Designing a minibinder against Paenibacillus FlgN

The site on FlgN, a protein from Paenibacillus, poses a problem of mixed chemistry. Its helices present greasy side chains among charged and polar ones, so a binder has to cover the former without burying the latter unpartnered. The starting design is a 64-residue minibinder that lays its third helix along this surface.

Target sequence: MSGGTGVSVQQIIGTLTLLNDLHKQLLDIAEEKKQVIIKNDVEGLSQLMTKESRLLKQVAEVDEDRQQATQQFILEKGIRSQLNLTVTEIARLVFQAEERVELLRSKEELTRTIEKLKKVNLQNQQLIQQSLEFVDFSLNMFLGAEDDGFYQRPDQQHGSSRNKTFFDTKA

Starting binder: MKDEVKKLLEEFKENTDDEELKEEIEKLEEIVDKSDDPDDKEITAIILAAAALKNDLQNRKIKI

Predicted starting complex, target first:
């Protein structure tokens, strides 16, 4: 006999599975971004960032669903908490071993995908920064257009008394 | 290319609750608006700056 309405663990597992699928799609986009950044394909980069934004909206929606499923599970266990418990903490409340293993496996798969995505995003961040340094003229417009037009910071301006605007190659 | 960049920046601003990121995106919007006819280097820098901001936001938000 089930011990109640009994479906909230499966709802949590379902949202983790959907989150993993969405993060795999984000990972594919992040790998494609690497190539367009290397090739300086700014149109391709813009298109990939638009696709990425649409997927991130879906991630937020499914994560909200996951939080709601978590709250339902906590209430079914008689716990009156408004805090968002981690999946690992929730797993400690799952008494059926098969459900606990499935929940932790789903979390582990999502964690693996997220860690791969974070690594690729860090690589892309470094590539973007390198490309920005290569286009240093536009970086000056981005950082200092409001005050002086040619300077990065007032501190560096004061600290460089040797007419930094003439010969300065420092970023 | 200017219209595409402005549309991209608006999407980024709409898709974040981070006030610090919104402020940085608004600075990029101002740079785009001040330039009547930005050349290829300026457009490239703006898109790369937006990509860097967006990428940083993603890594801060990915938690599970």
């Amino acid at each position: 006999m089930s011990g109640g309405t009994g479906v909230s663990v499966q709802q949590i597992i379902g949202t983790l599975t959907l989150l993993n699928d969405l993060h795999k799609q984000l990972l594919d986009i992040a790998e494609e971004k690497k190539q367009v950044i290397i090739k300086n394909d700014v149109e391709g980069l813009s298109q990939l960032m638009t696709k990425e934004s649409r997927l991130l909206k879906q991630v937020a929606e499914v994560d909200e669903d996951r939080q709601q499923a978590t709250q339902q599970f906590i209430l079914e266990k008689g716990i009156r908490s408004q805090l968002n418990l981690t999946v690992t903490e929730i797993a400690r409340l799952v008494f059926q071993a098969e459900e606990r293993v499935e929940l932790l496996r789903s979390k582990e798969e999502l964690t693996r995908t997220i860690e791969k995505l974070k690594k690729v995003n860090l690589q892309n961040q470094q590539l973007i920064q390198q490309s920005l340094e290569f286009v240093d003229f536009s970086l000056n417009m981005f950082l200092g257009a409001e005050d002086d037009g040619f300077y990065q910071r007032p501190d560096q301006q004061h600290g460089s008394s040797r007419n930094k605007t003439f010969f300065d190659t420092k970023a | 290319m200017k219209d595409e960049v402005k549309k991209l920046l608006e999407e980024f601003k709409e898709n974040t609750d981070d006030e610090e990121l919104k402020e940085e995106i608004e600075k990029l919007e101002e740079i785009v608006d001040k330039s009547d006819d930005p050349d290829d280097k300026e457009i490239t820098a703006i898109i790369l700056a937006a990509a860097a901001l967006k990428n940083d936001l993603q890594n801060r938000k990915i938690k599970i």

All structures and binding effects here are computed, and none comes from experiment. Substitutions are always in the binder, and each variant is compared with the template, the best design up to that point.

1. What follows from changing glutamate 11 to tyrosine in helix 1 and glutamate 24 to leucine in helix 2? Result: Predicted binding is much weaker. In the template, Glu11 only grazes the target's Thr50, and Glu24 its Phe142. The variant cannot be placed reliably, so contacts do not reveal why trading these charges for greasier side chains fails.

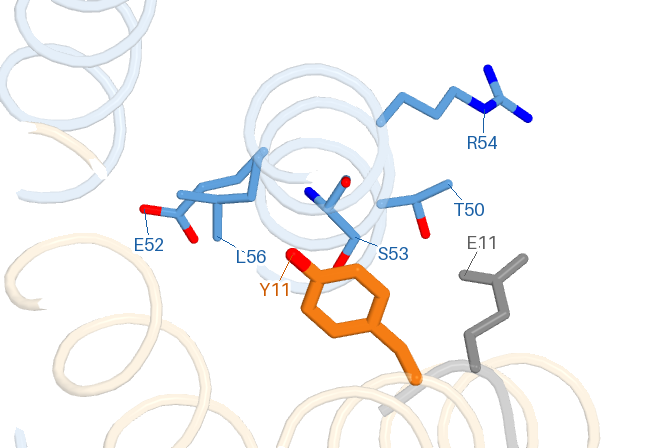
Glutamate 11 to tyrosine, laid onto the earlier pose near target Thr50 and Ser53, with the old side chain gray, the new one orange and target residues blue. Dashes in these pictures mark polar contacts in a single prediction; the text counts only contacts that most of the models share.

2. How does helix 3 take alanine 49 to leucine with isoleucine 62 to arginine? Result: The variant underperforms badly in silico. Ala49 lightly touches the target's Leu132, while Ile62 rests against its Ile114, Leu117 and Lys118. No dependable complex emerges. Arginine may suit that greasy, lysine-flanked patch poorly, though the larger residue at 49 could also be responsible.

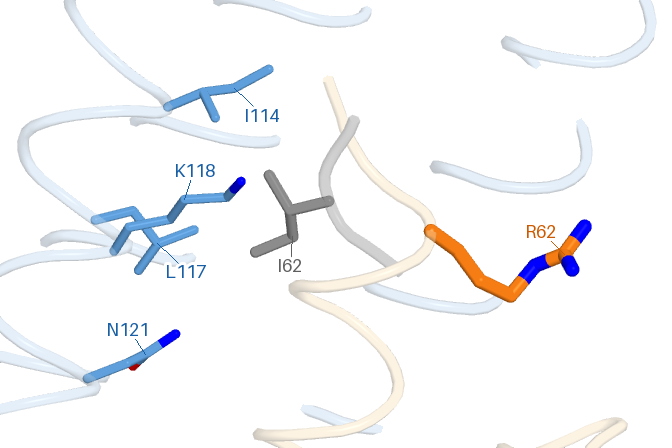
Isoleucine 62 to arginine, laid onto the earlier pose near target Ile114, Leu117 and Lys118.

3. What about glutamate 24 to isoleucine in helix 2, with asparagine 59 to glutamate in helix 3? Result: The pair is predicted to be strongly deleterious. Asn59 hydrogen-bonds to the target's Asn121, and glutamate lacks the donor group of an amide. That may matter, but the variant's placement is uncertain and Glu24 changes too.

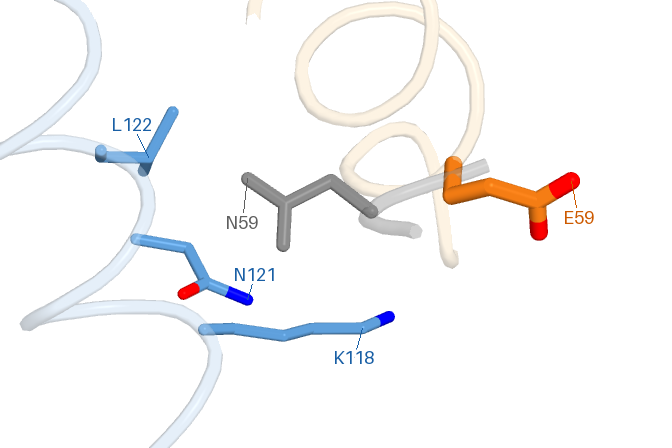
Asparagine 59 to glutamate, laid onto the earlier pose near target Lys118, Asn121 and Leu122.

4. What is the effect of alanine 45 to proline in helix 3, with isoleucine 64 to threonine at the C-terminus? Result: Predicted binding is reduced. Ala45 skims the target's Leu132, Val135 and Leu139, and Ile64 leans on its Leu110. Proline may disturb the helix, and threonine offers less nonpolar surface, but no trustworthy arrangement is found to confirm either explanation.

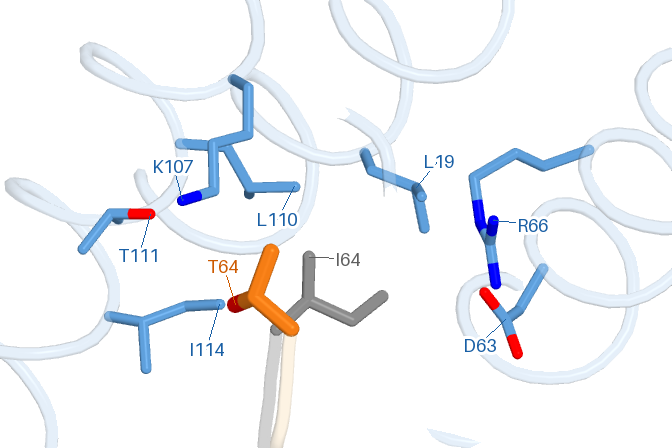
Isoleucine 64 to threonine, with target Leu110, Thr111 and Ile114.

5. How do isoleucine 31 to phenylalanine in helix 2 and isoleucine 47 to glutamine in helix 3 fare? Result: They are predicted to be very harmful. Ile31 meets the target's Phe142, and Ile47 covers its Val42 and Leu45. The new contacts cannot be resolved. A polar amide plausibly fits that hydrophobic pair poorly, although the ring at 31 may share the blame.

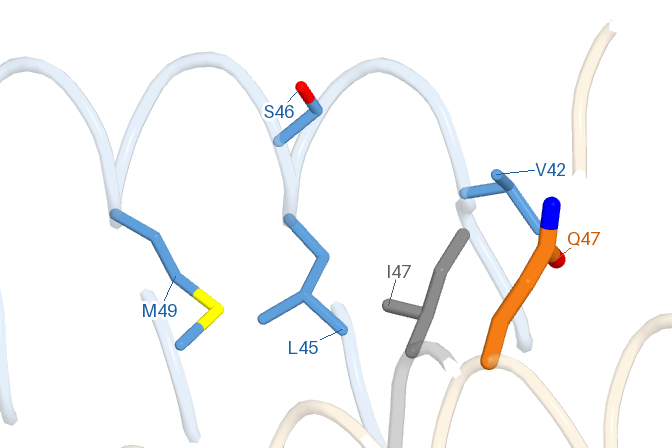
Isoleucine 47 to glutamine, with target Val42, Leu45, Ser46 and Met49.

6. What comes of asparagine 15 to leucine in helix 1, with isoleucine 47 to leucine in helix 3? Result: Predicted binding is much stronger, and this variant becomes the template. Leu15 gives up a hydrogen bond to the target's Lys57 but lies against its Ser53, Leu56 and Lys57. Leu47 keeps the target's Val42 and Leu45 and adds Ser46 and Met49. The binder resettles, bringing its Ala51 to the target's Ile128 and its Asn55 into a hydrogen bond with the target's Lys33. Broader packing is a likely cause, though neither leucine is tested alone.

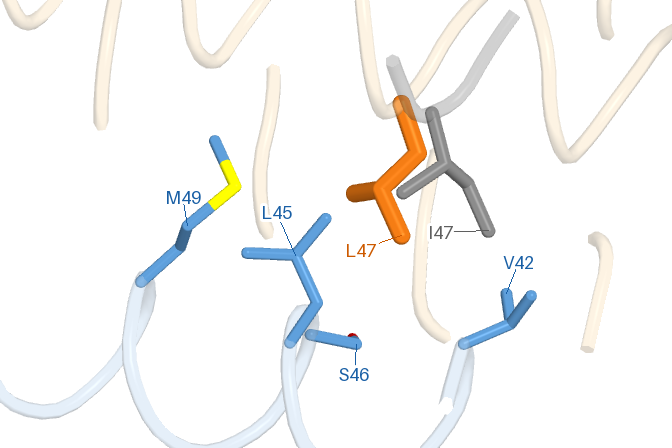
Isoleucine 47 to leucine, with target Val42, Leu45, Ser46 and Met49.

7. How does helix 3 respond to leucine 47 to alanine plus asparagine 55 to lysine? Result: Predicted binding is sharply reduced. Alanine is probably too short to cover what Leu47 does. Asn55 hydrogen-bonds to the target's Lys33, Gln125 and Asn121 backbone, so lysine here could face a like charge. Both are inferences, since the variant finds no reliable placement.

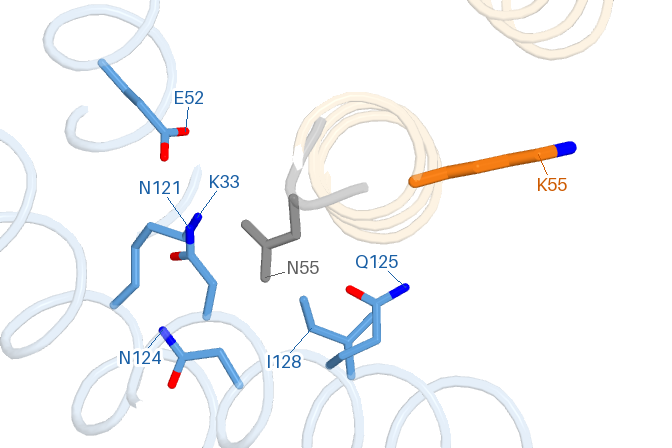
Asparagine 55 to lysine, laid onto the earlier pose near target Lys33, Asn121 and Gln125.

8. What happens with leucine 47 to tyrosine and its neighbor leucine 48 to methionine? Result: The variant underperforms by a wide margin in silico. Tyr47 retains the target's Val42 and Ser46 but loses Leu45 and Met49. Met48 keeps the target's Ile128 and Leu132, leaves Ser131, and reaches Ile37, Asn40 and Leu45. The binder moves, and its Asn55 loses the bond to the target's Gln125, suggesting that the new shapes seat the helix less well.

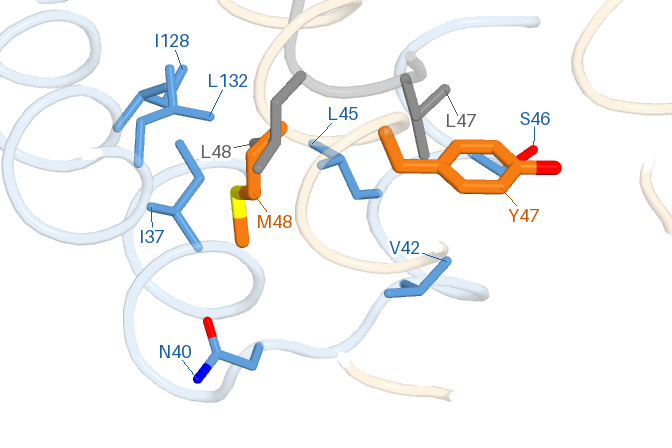
Leucine 47 to tyrosine and leucine 48 to methionine, with target Ile37, Val42, Leu45 and Ile128.

9. And leucine 47 to phenylalanine with alanine 49 to isoleucine, both in helix 3? Result: Predicted binding is far weaker. No credible complex is modelled. A ring may fit the target's Val42 and Leu45 less well than leucine does, or isoleucine may crowd the space near its Leu132.

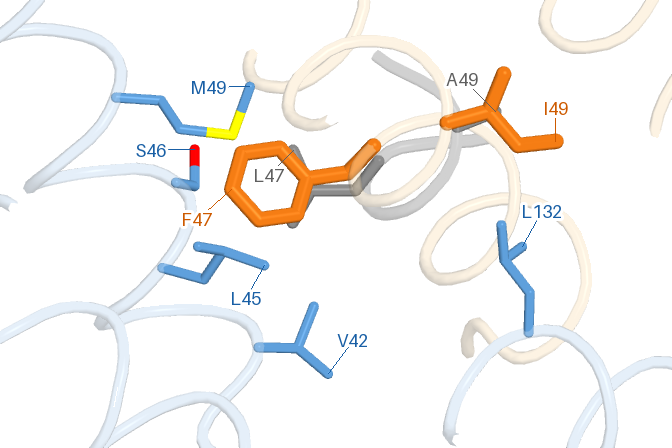
Leucine 47 to phenylalanine and alanine 49 to isoleucine, laid onto the earlier pose near target Val42, Leu45 and Leu132.

10. What do threonine 44 to serine and lysine 54 to arginine do in helix 3? Result: Predicted binding is essentially unchanged, and the template stays. Ser44 swaps contact with the target's Val42 for a hydrogen bond to its Asn40. Arg54 preserves lysine's salt bridge to the target's Glu52 and hydrogen bonds to its Ser53 and Met49 backbone. Similar chemistry may explain the tie, even though the binder's Leu47 loses some packing.

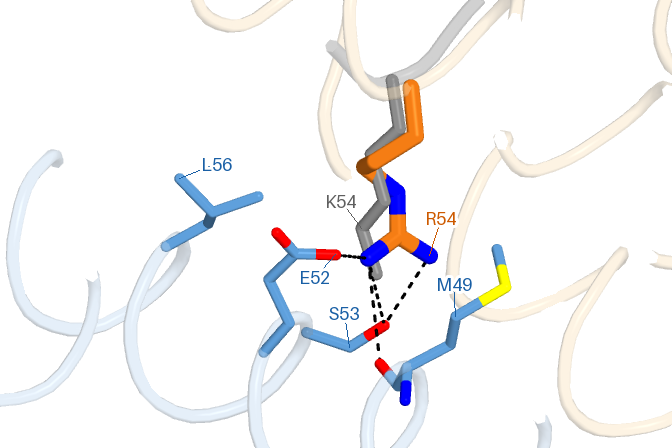
Lysine 54 to arginine, with target Met49, Glu52 and Ser53.

11. What follows from glutamate 11 to arginine in helix 1 and alanine 51 to arginine in helix 3? Result: The combination is predicted to be highly deleterious. Ala51 sits against the target's Met49 and Ile128, where a long charged chain probably has little room. However, the variant's position is unresolved, and the charge reversal at 11 may contribute.

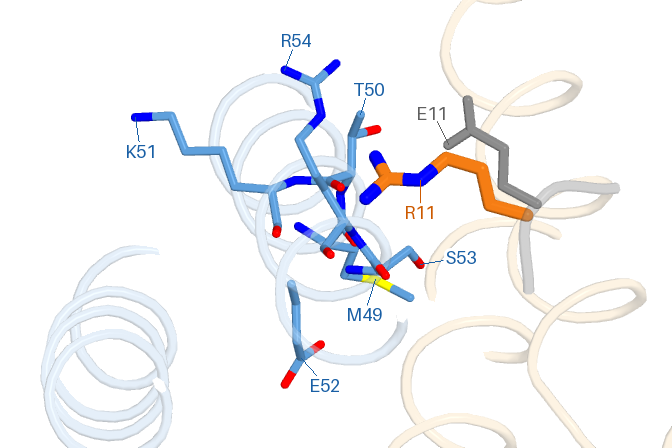
Glutamate 11 to arginine, laid onto the earlier pose near target Thr50, Ser53 and Arg54.

12. How does the design fare with alanine 52 to methionine and aspartate 56 to threonine in helix 3? Result: Predicted binding is greatly reduced. Met52 touches the target's Ile128 and Gln129 but loses alanine's backbone hydrogen bond to its Gln125, while Thr56 makes no lasting contact. The binder shifts, and its Leu47 leaves the target's Leu45 and Met49. Added bulk may be levering the helix away.

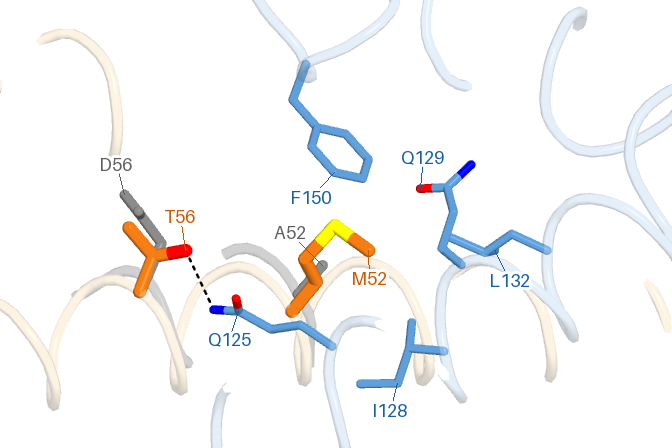
Alanine 52 to methionine and aspartate 56 to threonine, with target Gln125, Ile128 and Gln129.

13. What about methionine 1 to glutamine at the N-terminus, with glutamate 11 to arginine in helix 1? Result: The variant markedly underperforms in silico. Met1 rests on the target's Val42, whereas neither Gln1 nor Arg11 engages the target consistently. The binder's Ala51 also loses the target's Ile128. These modest changes do not fully explain so large a drop.

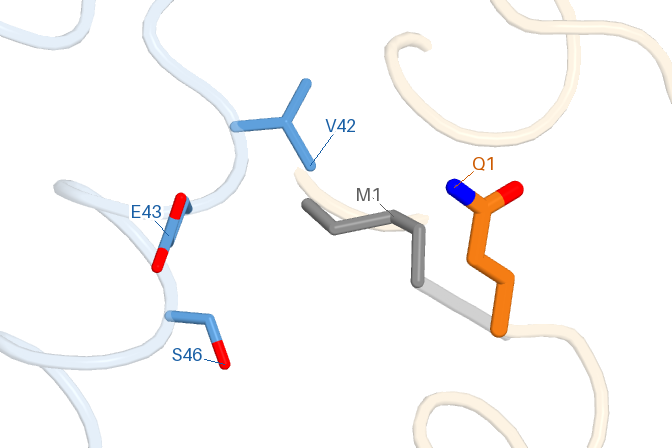
Methionine 1 to glutamine, with target Val42, Glu43 and Ser46.

14. What is the effect of methionine 1 to arginine, with lysine 54 to tryptophan in helix 3? Result: The pair is predicted to be very harmful. Arg1 loses the target's Val42. Trp54 lies against the target's Glu52 and Leu56 but forfeits lysine's salt bridge and hydrogen bonds, and the binder changes position. The rigid ring may be a poor match for this partly polar spot.

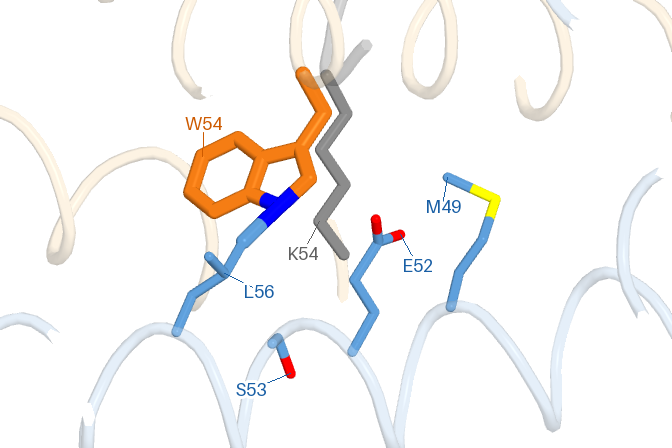
Lysine 54 to tryptophan, with target Met49, Glu52, Ser53 and Leu56.

15. What comes of glutamate 23 to arginine in helix 2, with serine 35 to threonine in the following loop? Result: The variant outperforms the template in silico and replaces it. Neither position holds a persistent target contact before or after, and the binder's Ala51 loses the target's Ile128. The contacts do not explain the gain, which might arise within the binder's own fold.

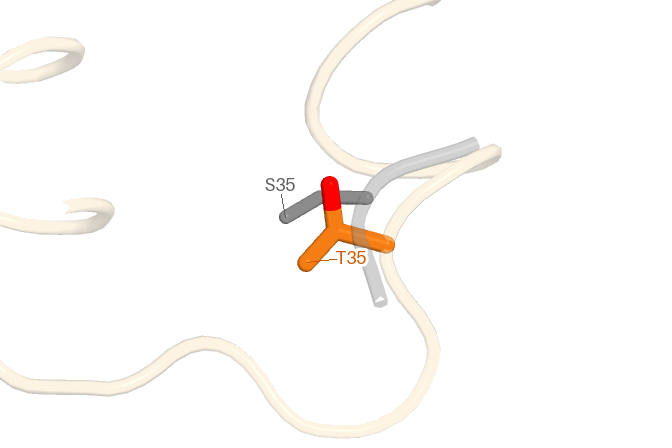
Serine 35 to threonine, with no target residue near enough to be drawn.

16. How do methionine 1 to phenylalanine and alanine 52 to asparagine, in helix 3, fare together? Result: Predicted binding is much weaker. Phe1 fails to hold the target's Val42. Asn52 touches the target's Ile128 and hydrogen-bonds to its Gln129, but the binder's Leu47 loses the target's Leu45 and Ser46. As with methionine, a larger residue at 52 may unseat the helix, though position 1 changes too.

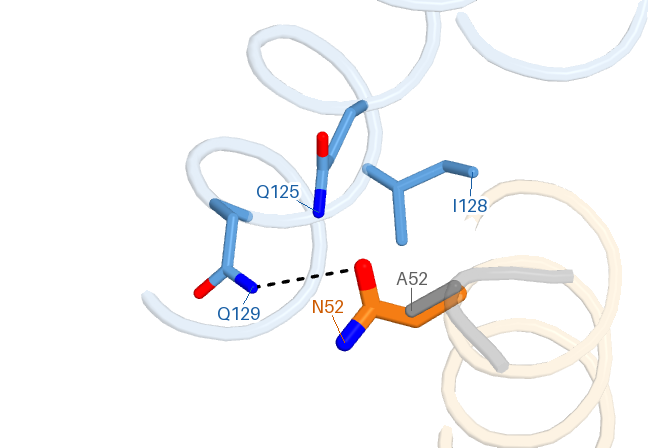
Alanine 52 to asparagine, with target Gln125, Ile128 and Gln129.

17. What do lysine 54 to glutamine and lysine 61 to isoleucine do in helix 3? Result: Predicted binding is improved, and both substitutions enter the template. Gln54 loses the salt bridge to the target's Glu52 and the bond to its Ser53, yet keeps the hydrogen bond to its Met49 backbone. Ile61 covers the target's Leu56 and Val59, where lysine made no stable contact. The binder's Glu4 and Glu11 gain hydrogen bonds to the target's Ser46 and Ser53, respectively. The added hydrophobic cover plausibly helps, but the credit cannot be divided.

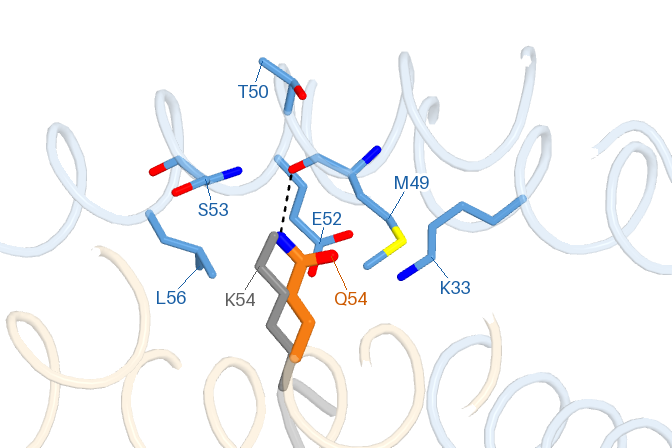
Lysine 54 to glutamine, with target Met49, Glu52 and Ser53.

Variant 17 is the best design overall, carrying the substitutions from variants 6, 15 and 17. It far outperforms the start in silico, and its interface is modelled with confidence.

Final binder: MKDEVKKLLEEFKELTDDEELKREIEKLEEIVDKTDDPDDKEITAILLAAAALQNDLQNRIIKI

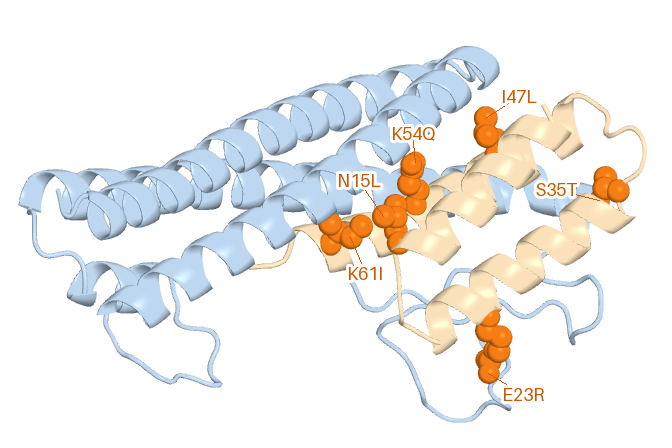
The final complex, with the target pale blue, the binder pale orange and side chains that differ from the start as orange spheres.

What does this target want from a binder? Because the substitutions come in pairs, preferences at single positions remain inferences. The predictions favor aliphatic side chains along helix 3: Leu47 against the target's Val42, Leu45 and Met49, Leu48 against its Ile37 and Leu132, Ile61 against its Leu56 and Val59, and Ile62 against its Leu117 and Lys118. Leu15 and Ile64 extend this cover, while small alanines at 49, 51 and 52 appear to let the helix lie close.

Among polar contacts, the predictions favor Asn55 bonding to the target's Asn121 backbone, and a flexible donor at 54 for its Met49 backbone, where a salt bridge seems dispensable. They also favor keeping Glu11, which ends up paired with the target's Lys57, along with Met1, Glu24 and Asn59. They disfavor aromatic, polar or very small residues at 47, added bulk at 49, 51 or 52, proline at 45, and positive charge at 51, 55 or 62.